# Side-chain changes in a nanobody against restriction endonuclease subunit S

The target was restriction endonuclease subunit S from Bacteroidaceae, possibly a single domain of it.

Target sequence: MGKPNVRIAECLECTSSTLQESEVSEVGTYPVYGANGIVGYLDSYNTSDEAIIYIVKDGSGVGSVAYVKGRCSATGTLNILTAQKDYSLQFLYYLLKVFNYDPYKTGMAIPHIYFKDYGKTKIFCPSYNVQLLYARMLVAIDTKLLTEEKYLYRLNCQKQYLLRQMFI

Starting nanobody, numbered sequentially along the chain: QVQLAESGGGLVQPGGSLRLSCSASGGIFSIDDVGWYRQAPGKQRELVASIGSNPEFGTNYADSVKGRFTISRDNVEKRVYLEMNNLKPEDTAVYYCNAIKDLKLYWGQGTQVTVSS

Nothing was tested in the laboratory; all structures and effects on binding were predicted by a model.

## Gly35 to Thr

For the Gly35 to Thr variant, the predicted strength of binding shrank sharply. Gly35, in the binder's CDR1, had only grazed the target's Arg136, and with threonine the complex could not be modelled reliably. The binder's Asp33, Tyr37, Ser50 and Asn98 also surrounded that arginine, so a branched side chain may have found no room.

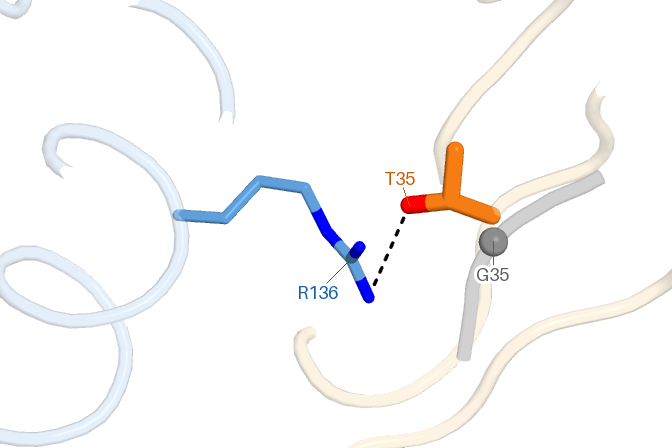
Gly35 to Thr beside Arg136, with the old residue in gray, the new side chain in orange and the target in blue. Only one of the repeated predictions is pictured each time, with dashes for its possible hydrogen bonds; the discussion ignores those that don't recur across predictions.

## Ser53 to Arg

In the modelled complex, Ser53 to Arg was a strongly affinity-reducing change. The CDR2 serine had lain in marginal contact with the target's Thr143, whereas the arginine variant had no dependable placement. A positive charge may have been unwelcome near the target's Lys144.

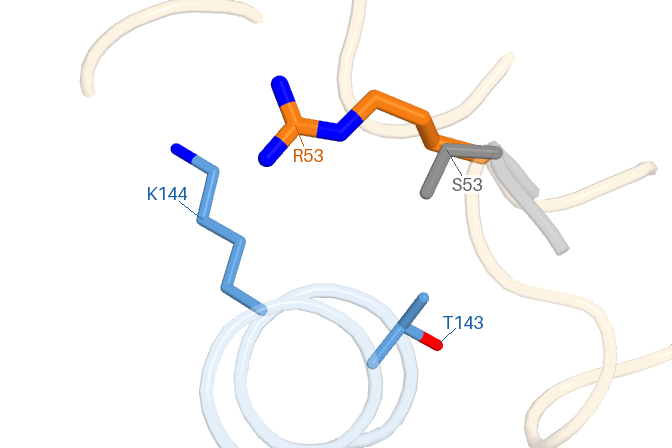
Ser53 to Arg, overlaid on the parent's pose, with target Thr143 and Lys144.

## Phe57 to Tyr

Phe57 to Tyr amounted to a large predicted loss for binding. The CDR2 phenylalanine had rested against the target's Leu146, and the variant's binding mode was uncertain. Tyrosine adds only a hydroxyl, which suggested that a polar tip on this rigid ring was hard to accommodate.

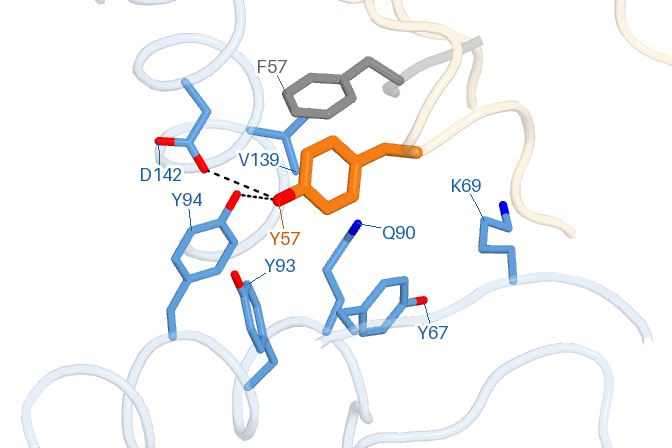
Phe57 to Tyr among target residues including Tyr67, Gln90, Tyr93, Tyr94 and Val139.

## Ser50 to Arg

With Ser50 to Arg, computed binding weakened greatly. This small CDR2 residue had sat against the target's Arg136, and no credible arrangement emerged after its replacement. A second arginine there would plausibly have brought both crowding and charge repulsion.

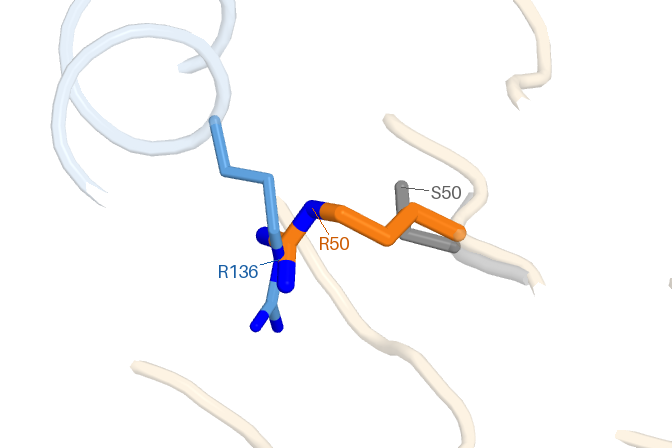
Ser50 to Arg, superimposed on the parent's pose, beside target Arg136.

## Gly35 to Asp and Asn54 to Tyr

Together, Gly35 to Asp and Asn54 to Tyr were predicted to be strongly affinity-reducing. The original residues had lightly touched the target's Arg136 and Thr143, respectively, and the new design lacked a trustworthy pose. Crowding at position 35 would fit the threonine result, but the effects of the two changes could not be separated.

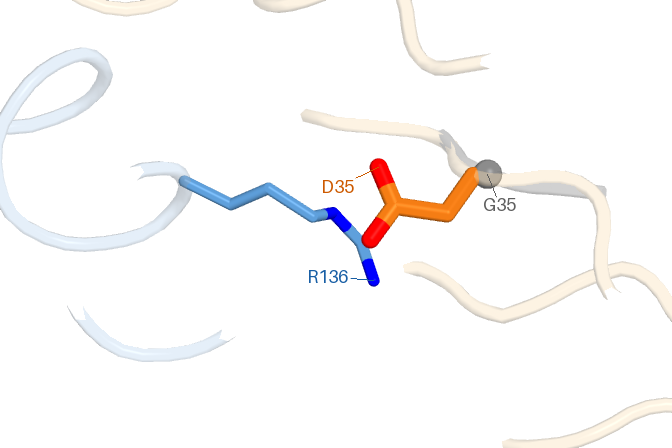
Gly35 to Asp, laid over the parent's pose, next to target Arg136.

## Glu56 to Ile and Asn98 to Asp

Glu56 to Ile with Asn98 to Asp represented a predicted gain for binding. In CDR2, Glu56 had made no consistent contact, while isoleucine brushed the target's Tyr67 and Lys69. In CDR3, the hydrogen bond from Asn98 to the target's Arg136 became a salt bridge.

Aspartate is nearly the same size as asparagine, so it could supply a complementary charge without added bulk. That offered a plausible explanation, although neither change was examined alone. Both entered the parent sequence, the baseline for the next comparison.

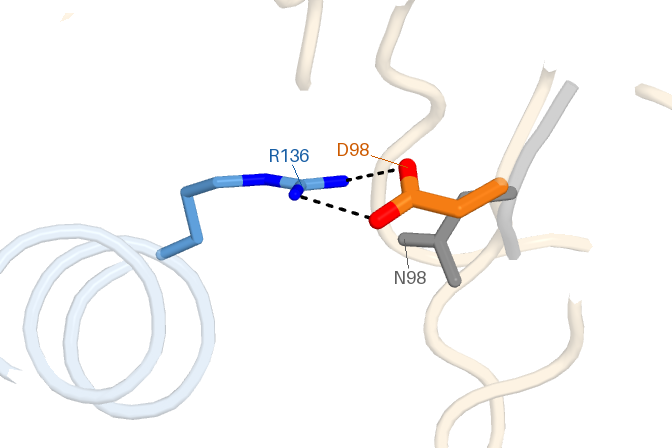
Asn98 to Asp with target Arg136.

## Gly35 to Glu

For the Gly35 to Glu variant, expected binding strength fell steeply. Glycine's slight contact with the target's Arg136 gave way to an unresolved interface, even though glutamate is a natural partner for arginine. Every replacement at this position had fared badly, suggesting that space or backbone geometry mattered more here than charge.

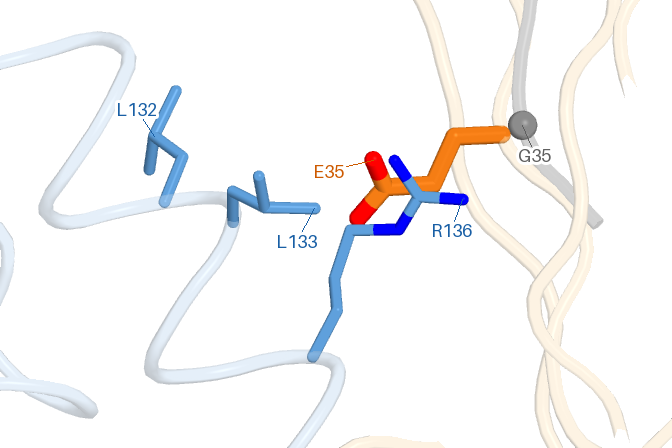
Gly35 to Glu, placed on the parent's pose, with target Leu132, Leu133 and Arg136.

## Ser53 to Thr and Leu103 to Trp

Ser53 to Thr combined with Leu103 to Trp was computed to be markedly affinity-reducing. Ser53 had skimmed the target's Thr143, and Leu103 in CDR3 had leaned on its Ile141. The model could not place the variant with confidence. Either threonine's branching or tryptophan's bulk might have disturbed the fit against this helix.

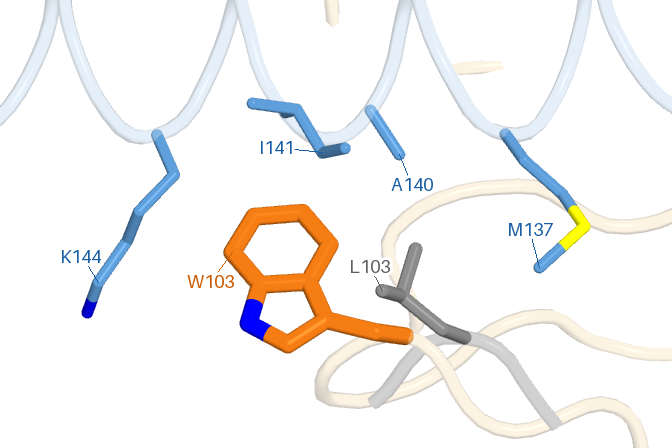
Leu103 to Trp near target Met137, Ala140, Ile141 and Lys144.

## Phe57 to Ile and Ile100 to Trp

Phe57 to Ile and Ile100 to Trp jointly registered as a major predicted loss for binding. In the current parent, Phe57 had nestled against the target's Tyr67, Gln90, Tyr93 and Val139, while Ile100 in CDR3 had covered its Arg136 and Met137. No reliable complex was obtained. Both replacements were hydrophobic, so a mismatch of shape at one or both sites seemed likely.

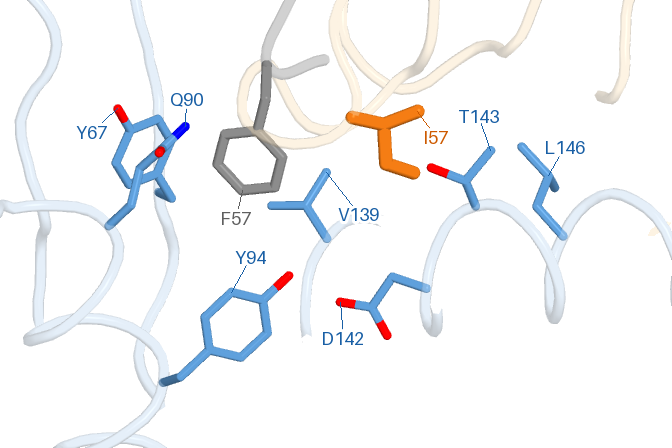
Phe57 to Ile amid target residues including Tyr67, Gln90, Tyr94, Val139 and Leu146.

## Asp32 to Tyr and Leu105 to Phe

With Asp32 to Tyr and Leu105 to Phe, modelled binding diminished severely. Asp32 in CDR1 had lain against the target's Ala140 and formed a salt bridge with its Lys144, and Leu105 in CDR3 had met its Leu133. The variant's position on the target was left in doubt. Tyrosine could not preserve the charge pair and phenylalanine demanded more room, and either might have been responsible.

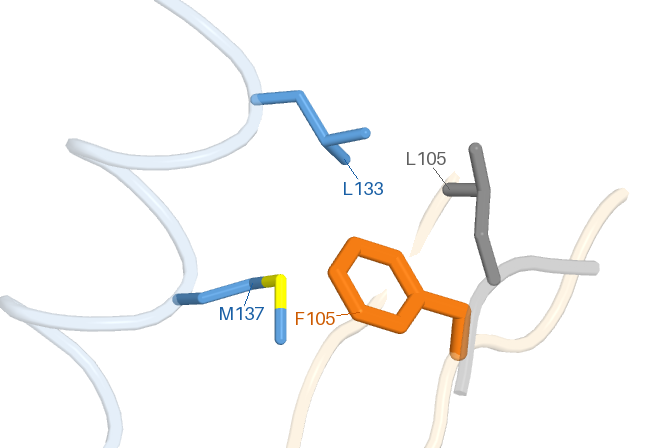
Leu105 to Phe beside target Leu133 and Met137.

## Ser53 to Lys and Leu105 to Lys

For the complex, Ser53 to Lys with Leu105 to Lys was predicted to be heavily affinity-reducing. The parent's contacts with the target's Thr143 and Leu133 were succeeded by no well-defined interface. Lysine at 53 repeated the positive charge of the earlier arginine, while lysine at 105 put a charge where leucine had met leucine. Both were plausible liabilities.

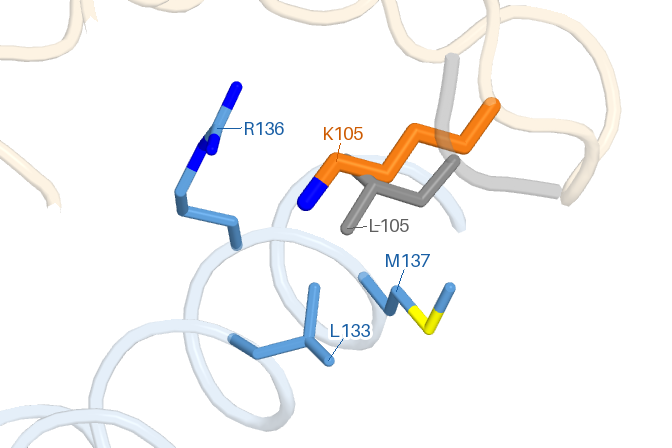
Leu105 to Lys with target Leu133, Arg136 and Met137.

## Ile100 to Arg

By the model's account, Ile100 to Arg was a substantial loss for binding. Isoleucine had offered a compact nonpolar surface to the target's Arg136 and Met137, and the arginine variant yielded no convincing pose. The change probably spoiled that packing while bringing like charges together.

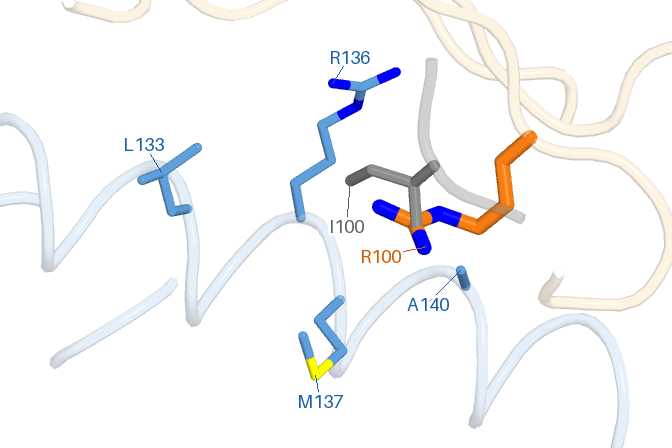
Ile100 to Arg near target Leu133, Arg136, Met137 and Ala140.

## Ser53 to Met

For the Ser53 to Met variant, the predicted strength of binding grew. Like serine, methionine made only glancing contact with the target's Thr143, so its own contacts did not explain the result. Its neighbours, however, engaged more closely: Asn54 settled against Thr143, and Ile56 packed against the target's Lys69 and formed a backbone hydrogen bond with it.

An uncharged, unbranched side chain may have helped CDR2 seat itself. Length alone was therefore unlikely to explain the earlier arginine result. Met53 joined the parent sequence.

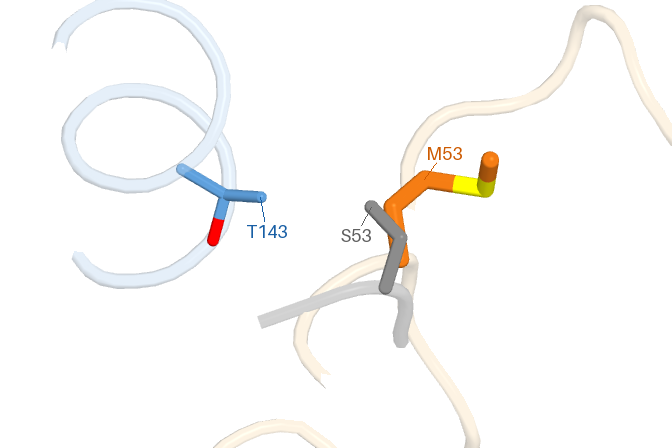
Ser53 to Met beside target Thr143.

## Asn54 to Lys

Asn54 to Lys was modelled as a sharply affinity-reducing change. Asparagine had fitted against the target's Thr143, but with lysine the binder had no secure placement. The earlier design containing Tyr54 had also fared poorly, though with a second change, so this site may have had little room for larger side chains. Repulsion from the target's Lys144 could have contributed.

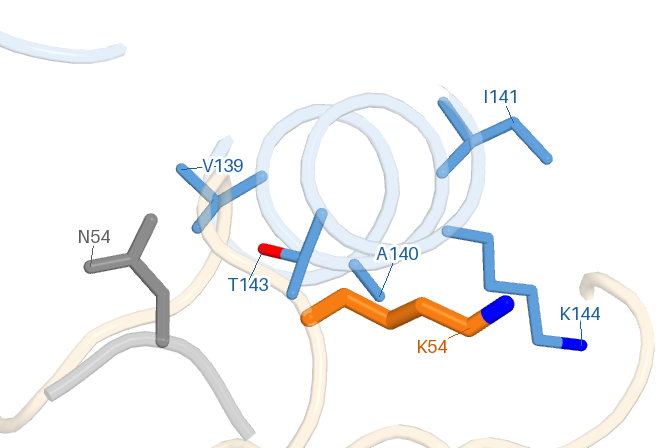
Asn54 to Lys, set onto the parent's pose, with the target's Val139 through Lys144 region.

## Phe57 to Met

Phe57 to Met came out as a predicted gain for binding. In this parent, phenylalanine had contacted the target's Tyr67 and Lys69 and made a backbone hydrogen bond with its Gln90. Methionine kept that bond and the Tyr67 contact, and exchanged Lys69 for packing against Gln90, Tyr93, Tyr94 and Val139.

Elsewhere, the binder's Asn54 gained packing with Val139 and a hydrogen bond to Thr143, and its Asn60 gained a hydrogen bond to Gln90. A salt bridge between binder Lys66 and target Glu50 was lost. Methionine's flexible chain probably followed this largely hydrophobic surface better than a rigid ring could. Met57 was retained in the parent sequence.

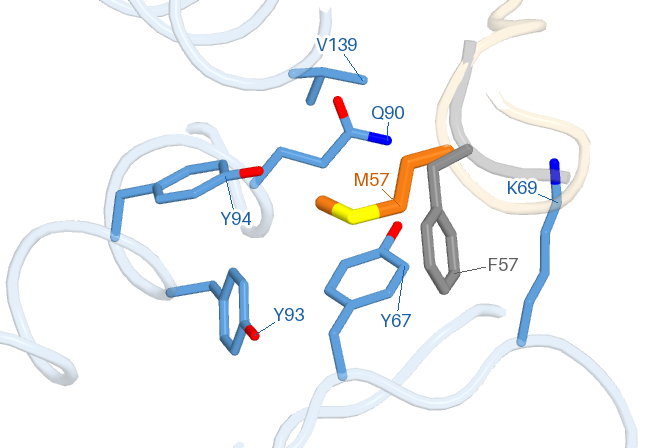
Phe57 to Met among target Tyr67, Lys69, Gln90, Tyr93, Tyr94 and Val139.

## Val34 to Thr

With Val34 to Thr, computed binding strength dropped considerably. The CDR1 valine had only just reached the target's Arg136, and the variant could not be positioned reliably. So faint a contact did not account for the outcome. Because threonine has nearly the same shape, its polarity may have unsettled the nanobody's own packing.

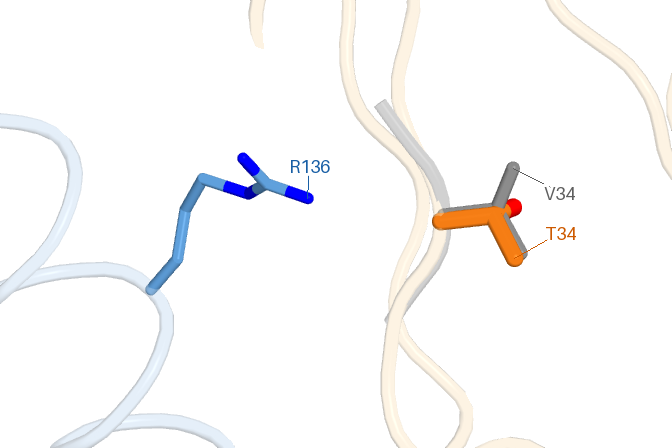
Val34 to Thr, overlaid on the parent's pose, near target Arg136.

## The final design and the target's preferences

The best design carried Ser53 to Met, Glu56 to Ile, Phe57 to Met and Asn98 to Asp. It was predicted to bind far better than the starting nanobody, although confidence in its modelled interface was only moderate.

Final sequence: QVQLAESGGGLVQPGGSLRLSCSASGGIFSIDDVGWYRQAPGKQRELVASIGMNPIMGTNYADSVKGRFTISRDNVEKRVYLEMNNLKPEDTAVYYCDAIKDLKLYWGQGTQVTVSS

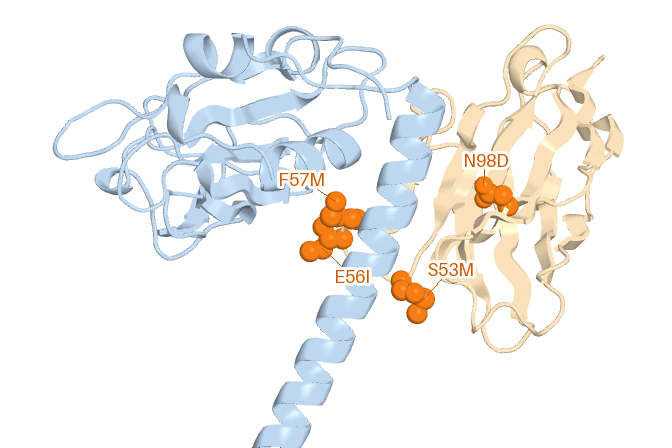
The whole final complex, with the target in pale blue, the binder in pale orange and the changed side chains as orange spheres.

The predictions favored a close-fitting, acidic setting for the target's Arg136, with salt bridges from binder Asp33 and Asp98, a hydrogen bond from Tyr37, packing from Leu47 and a small Ser50, and glycine left at position 35. Binder Asp32 and Asp102 supplied negative charge for the target's Lys144. Aliphatic Ile100, Leu103 and Leu105 covered the target's Met137 and Leu133.

In CDR2, the predictions favored flexible, nonpolar methionine at 53 and 57, the latter lying against the target's Tyr67, Tyr93, Tyr94 and Val139. Compact, polar Asn54 suited the target's Thr143, and binder Thr59 and Asn60 added hydrogen bonds to its Lys69 and Gln90.

They disfavored positive charge at binder positions 50, 53, 54 and 100, a side chain at 35, and the seemingly modest step to Thr34 or Tyr57. Designs with new aromatic residues at 32, 54, 100, 103 or 105 also fared poorly in the model, though each carried another change that may have been responsible.